The target is a type II toxin-antitoxin system RatA family toxin from Nocardia, or possibly one domain of it.

Target sequence: MGYVSLVVQVPGCGPDEAFARIRDFQSWIRYTDTVKQVTVRPVESGTAEPPRDQVVRAQSDWEVVFRAGLMRWTETDTIDPAARTIHFQQTTGDFAAFAGHWRVDDADGGARIEFEGKFDFGMPSIGDWLEPVAEVTMQDNLVQILTGLLGELEPVAARDSA

Starting minibinder sequence: SLREWLLEKIAELIKEEGFSFSDAVKYLKENLDEFAEKDFTEEEREKLLKDLKIMLRKGKLFKEFFEEYVKEQ

Predicted structure:
């Protein structure tokens, strides 16, 4: 089981704006080459937009660059605008398991963004050997994505909230 | 260890038999019984087959990991 934790700050971008950019998954392809395709399908009753503060459930399909290759998966997303959180869990795809969350907090003068994730390749002989390299790759991908979405990031000490 | 055996057999097929990475993985997966020594349990064999199936499906990714392994040795 691999673990990824990333904590950054974005100066000059409020937490609601940062969260709005992160949750707009379908826009990511315009801001980063790391994401090759993403499709979002709202769960049920798509005839009207839900209230902005209401929890939204969706499914999303992803194709993401991962070193020399691509990882493809489908996940469920639970988006809570009041908490500024997104919880996700893979339902099918290239991982054996992949789940985690985003959180965006107010940081004086900007936003603090946290990503926490866990993954498993389902490879019992070599998985533990691959995980440290894959953790670095995922962290680098997240930095590239967030830089594309939000501009310059400032690093923060990771994992004060274990 | 199963990891060491697996990676060494892939390297052996590439070096000595001229396989590409993908062909080496496919050959091992399809012919594992010819390479399995008496010290592999059924559980160990199943672990190797799971690894080989995923390595074949995502060959570009695992070729890169394999090449880094060889450099670090």

Every structure and binding outcome described here is a computational prediction rather than a measurement.

## Step 1: Positions 57 and 68

With R57I+E68F, predicted binding deteriorates versus the running best, the starting design. Binder R57, in helix 3, only grazes target D94, while binder E68, in helix 4, forms a salt bridge with target R67. Phenylalanine cannot supply that charge, a plausible cost, although the variant has no reliable pose in which to check.

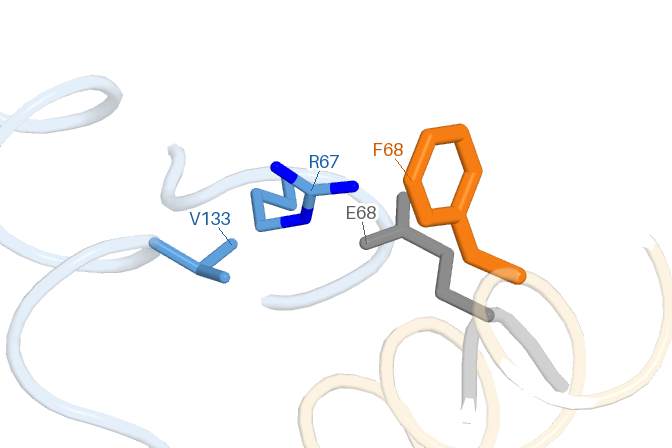
E68F near target R67 and V133, overlaid on the earlier pose, with the old side chain gray, the new one orange and target residues blue. In every panel, a dashed line is a polar contact in that particular model; some don't hold up in repeat predictions, and the text doesn't count them.

## Step 2: Positions 47 and 69

K47I+Y69F is predicted to be unfavorable for binding. Binder K47, in helix 3, rests against target P124, and binder Y69, in helix 4, against target W129. The variant trades a flexible, charged chain for a branched one and removes a hydroxyl. Its placement is uncertain, and the old contacts do not show which matters.

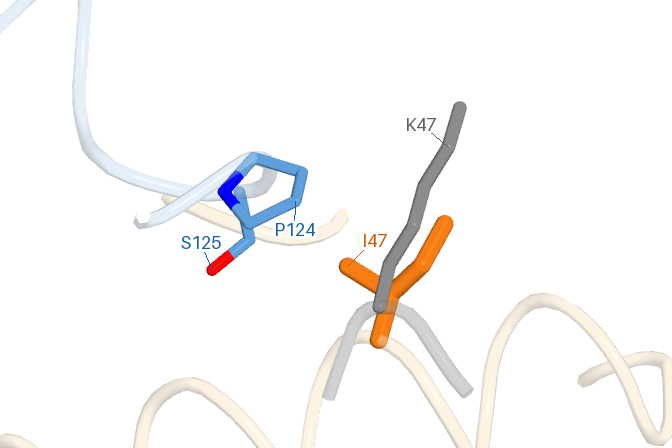
K47I beside target P124 and S125.

## Step 3: Positions 48 and 58

For L48M+K58E, the computed call is worse binding. Binder L48 only brushes target S125, but K58, in the loop after helix 3, hydrogen-bonds to the backbone of target L70 and pairs with target D94. No dependable pose emerges. Glutamate would probably repel D94, which may outweigh any attraction to nearby target R72.

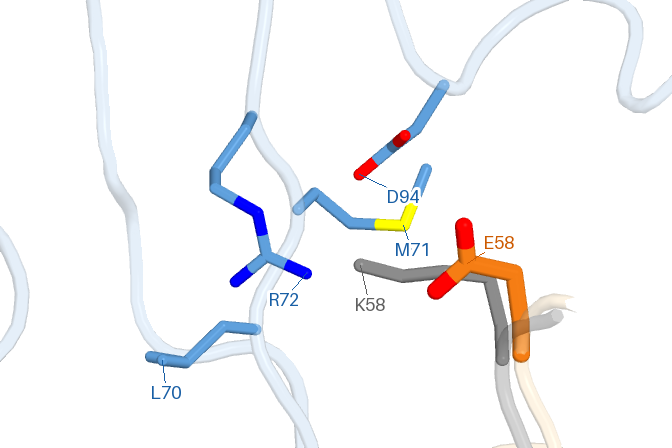
K58E with target L70, M71, R72 and D94.

## Step 4: Positions 2, 51 and 61

The predicted binding outlook for L2Q+D51L+L61Y is strongly negative. Binder L2 is marginal to the interface, and L61 lies against target F66. Binder D51, in helix 3, hydrogen-bonds to target S125 and the backbone of S125 and I126. Leucine cannot make these bonds, which may explain why the model finds no convincing pose, though the bulkier Y61 could contribute.

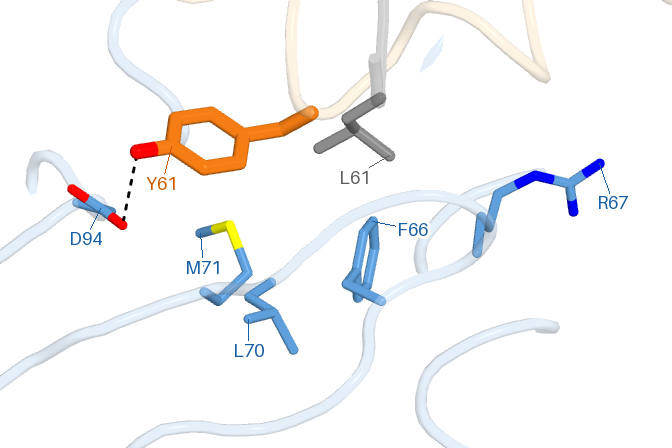
L61Y among target F66, R67, L70, M71 and D94.

## Step 5: Positions 3 and 51

Grafting R3Y+D51K onto the running best greatly loosens its predicted grip. Binder R3, in helix 1, lies across target I126 and W129. Lysine at 51 replaces a short hydrogen-bond acceptor with a long donor, a likely mismatch for the target's backbone amides. The variant cannot be placed with confidence.

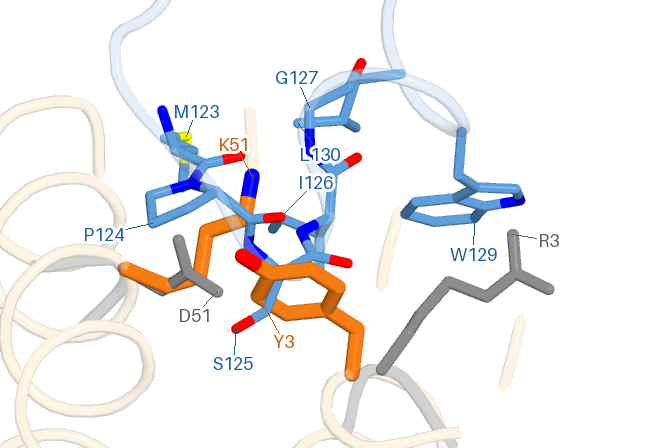
D51K and R3Y overlaid on the earlier pose, near target M123 to G127, W129 and L130.

## Step 6: Positions 50 and 51

The K50N+D51T variant is predicted to bind far worse than the running best. Both positions face one target loop, where binder K50 meets P124. No trustworthy pose results. Threonine is polar but lacks aspartate's charge and reach, so polarity alone may not suffice at 51; the shorter N50 could also cost packing.

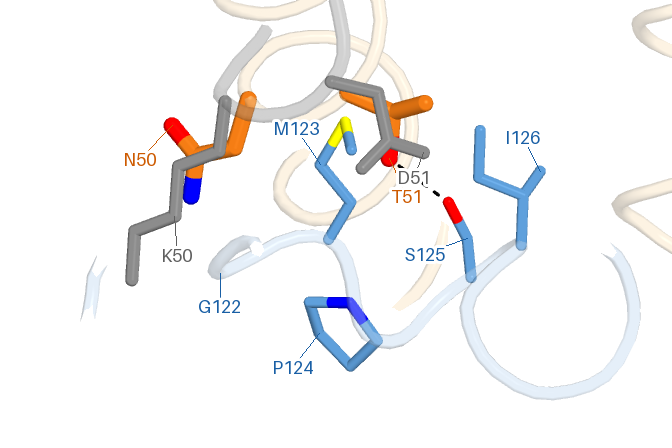
D51T and K50N along target G122 to I126.

## Step 7: Positions 51 and 65

With D51I+F65D, predicted binding falls below the running best. Binder F65, in helix 4, fills a largely hydrophobic patch formed by target F66, R67, W129, L130 and V133. The pose is unresolved, but both changes look mismatched: one puts a charge in that patch, and the other removes the hydrogen bonds at 51. The starting design remains the running best.

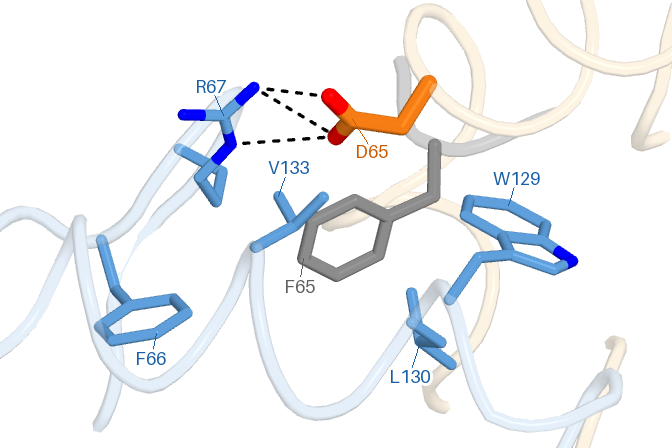
F65D facing target F66, R67, W129, L130 and V133.

## Step 8: Positions 54, 62 and 64

I54K+F62M+E64S is predicted to be favorable for binding and becomes the running best. In binder helix 3, I54 only packed against target G122 and M123; K54 keeps the M123 contact and hydrogen-bonds to the backbone of target D94 and F121. In helix 4, M62 retains target M123 but loses L130. Binder S64 gives up glutamate's salt bridge to target R67 and its contacts with A68, hydrogen-bonding to R67 instead.

Binder F65 also gains target F121 and A134. New backbone bonds and closer seating of helix 4 could both help, but no substitution can be credited alone.

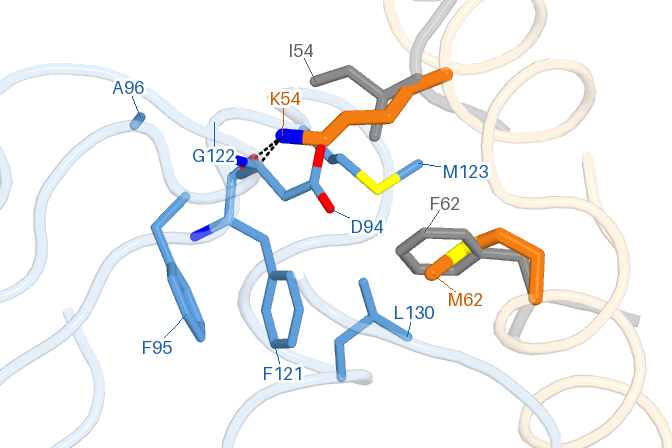
I54K and F62M with target D94 to A96, F121 to M123 and L130.

## Step 9: Positions 61, 65 and 66

For L61F+F65Y+F66D, the computed call is much worse binding. Binder L61 contacts target F66, R67 and M71, binder F65 occupies the hydrophobic patch, and the binder's own F66 skims target W129. With no reliable pose, crowding at 61, a buried hydroxyl at 65 and a new charge at 66 are all possible causes.

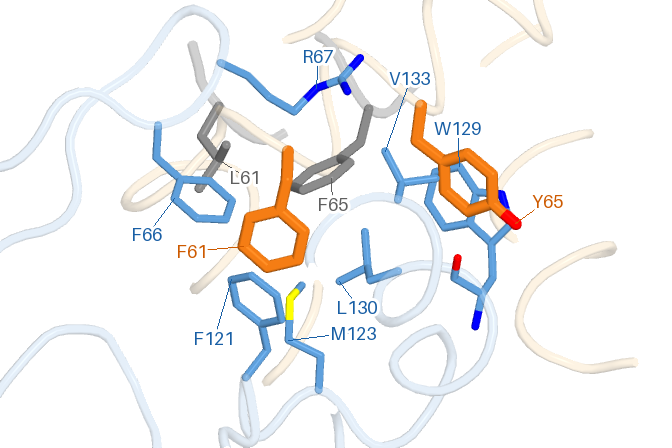
F65Y and L61F overlaid on the earlier pose, near target F66, R67, F121, M123, W129, L130 and V133.

## Step 10: Positions 50 and 60

The predicted binding outlook for K50R+K60R is strongly negative. Binder R60, like the lysine, hardly reaches target A68 and G69, while R50 loses the contact with target P124. Hydrogen bonds from binder K47, D51 and K54 to target S125, I126 and D94, respectively, disappear, though K54 gains one to target G122. Helix 3 seems to sit less well despite the conserved charges.

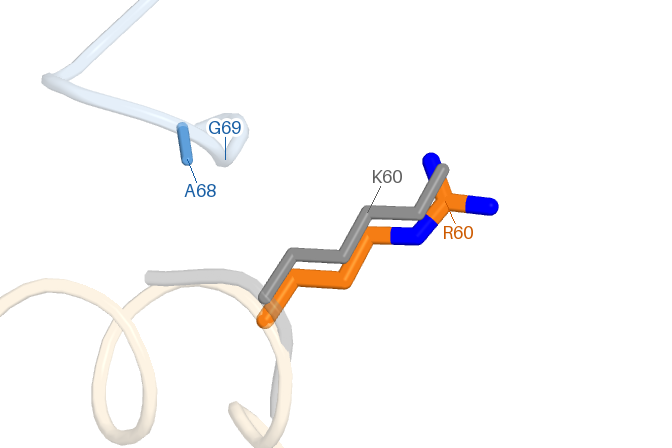
K60R beside target A68 and G69.

## Step 11: Positions 2, 7 and 69

Grafting L2V+L7F+Y69A onto the running best loosens its predicted grip. Binder F7 and A69 still touch target W129, and V2 now meets target S125. Binder R3 shifts from W129 toward target P124, S125 and D128, while binder K47 loses P124 and S125. Reshaping the side chains around the tryptophan may disturb neighboring contacts.

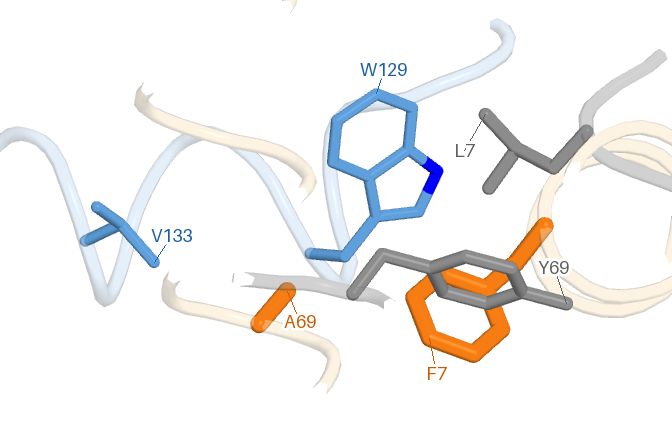
Y69A and L7F near target W129 and V133.

## Step 12: Positions 3, 65 and 68

The R3K+F65A+E68D variant is predicted to bind worse than the running best. Binder K3 leaves target I126 and W129 for S125 and a salt bridge with D128, and binder D68 preserves the bridge to target R67. Binder A65 reaches only target W129 and V133, abandoning F66, R67, F121, L130 and A134. The emptied patch is the likeliest cost, although helix 3 also loses contacts.

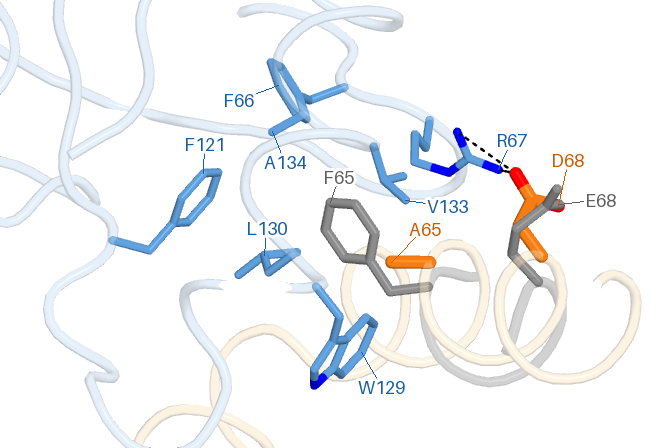
F65A and E68D with target F66, R67, F121, W129, L130, V133 and A134.

## Step 13: Positions 6 and 51

With L6I+D51R, predicted binding deteriorates sharply versus the running best. Binder L6 has only a faint contact with target S125 and I126, so suspicion falls on position 51. Arginine is probably too long, and oppositely charged, for the site aspartate occupies on that loop. No credible pose is found.

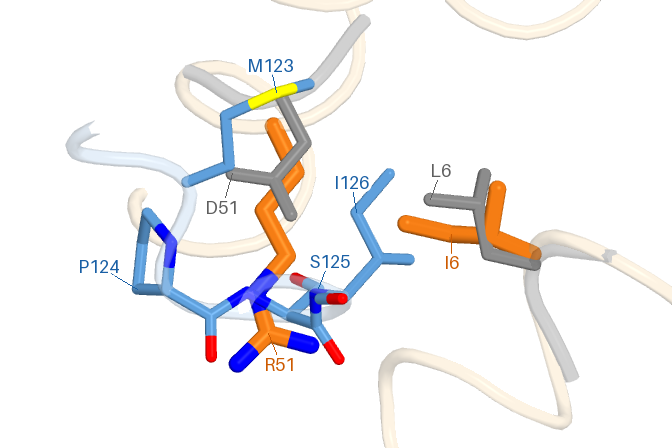
D51R and L6I overlaid on the earlier pose, beside target M123 to I126.

## Step 14: Positions 50, 64 and 69

K50Q+S64F+Y69L is predicted to be highly unfavorable for binding. Phenylalanine removes the side-chain hydrogen bond from binder S64 to target R67 and adds bulk. The other substitutions alter the binder side chains facing target P124 and W129. The pose is too uncertain to separate these effects.

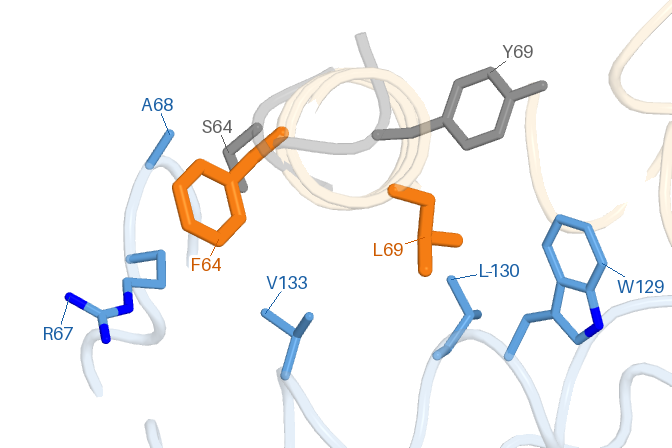
S64F and Y69L near target R67, A68, W129, L130 and V133.

## Step 15: Positions 9, 61 and 68

For K9A+L61M+E68D, the computed call is better binding, and all three substitutions are carried forward. Binder position 9 makes no lasting target contact before or after, and D68 keeps the salt bridge with target R67. Binder M61 retains target F66, R67 and M71 and reaches F121, which binder F65 relinquishes. Flexible methionine may suit this recess better than leucine or the rings tried earlier, though its effect is not isolated.

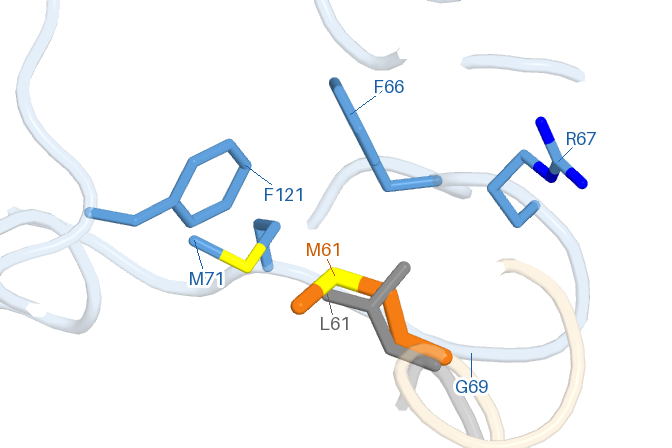
L61M among target F66, R67, G69, M71 and F121.

## Step 16: Positions 3, 60 and 66

The predicted binding outlook for R3Q+K60N+F66L is about neutral, so the running best stands. Binder Q3 adds hydrogen bonds to the backbone of target D128 and W129, while binder N60 and L66 settle against target A68 and W129, respectively. Binder L2, K47 and L48 lose contacts with target S125, so gains and losses may cancel.

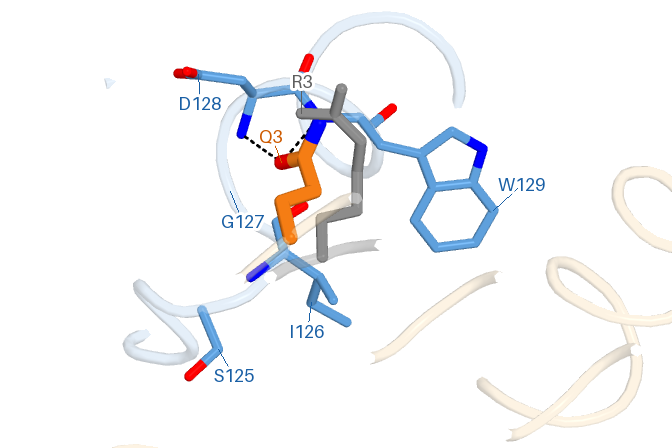
R3Q beside target S125 to W129.

## Step 17: Positions 4 and 48

Grafting E4W+L48I onto the running best improves its predicted grip, and both substitutions are kept. Binder E4, in helix 1, had no stable target contact, whereas W4 lies against target D128 and W129. Binder I48 loses the backbone hydrogen bond that L48 made to target S125. Binder L6 gains target S125 and I126 and binder F66 gains W129, while L2 and R3 shed packing. The broad indole ring plausibly extends the interface, although I48 may also contribute.

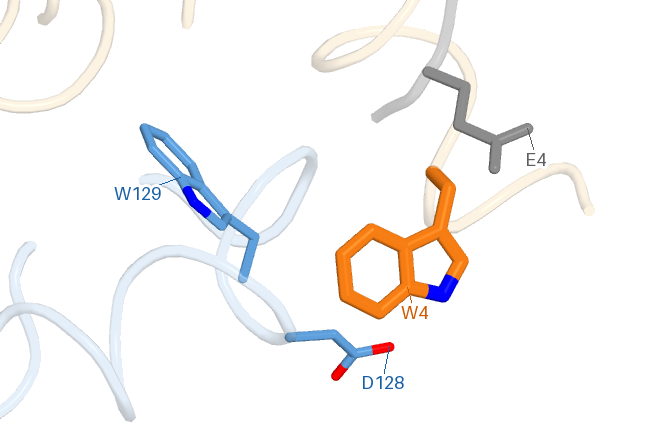
E4W beside target D128 and W129.

## What the target favors

The best design overall combines I54K+F62M+E64S, K9A+L61M+E68D and E4W+L48I. It has a confidently modelled interface and is predicted to bind far better than the start.

Final sequence: SLRWWLLEAIAELIKEEGFSFSDAVKYLKENLDEFAEKDFTEEEREKILKDLKKMLRKGKMMKSFFEDYVKEQ

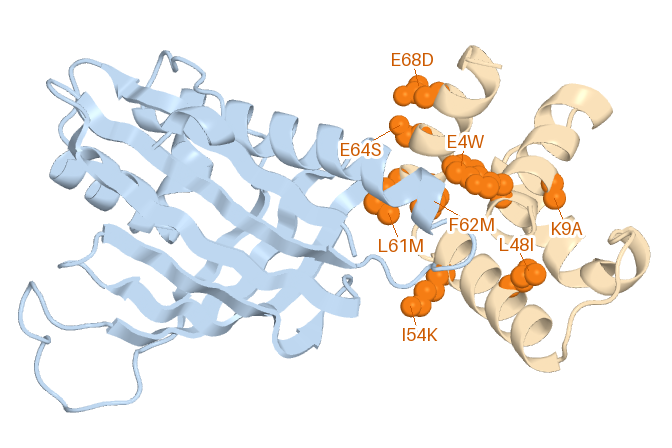
The final complex, with the target pale blue, the binder pale orange and side chains that differ from the start as orange spheres.

The predictions favor a hydrophobic center with polar anchors, though every substitution was assessed in combination. Binder position 65 suits phenylalanine against target F66, W129, L130 and V133, supported by methionines at 61 and 62. Binder W4, L7, F66 and Y69 surround target W129.

Along the target loop from G122 to I126, the predictions favor aspartate at binder position 51, flanked by lysines at 47, 50 and 54. Target D94 pairs with a positive side chain at binder position 58, and target R67 with a small polar one at 64 and an acid at 68.

The changes to avoid, on this evidence, are replacing binder D51 or K50, reversing the charge at 58, shrinking F65 or making it polar, and placing aromatic rings at 61 or 64. Variants that alter Y69 or remove the acid at 68 are also predicted to bind less well.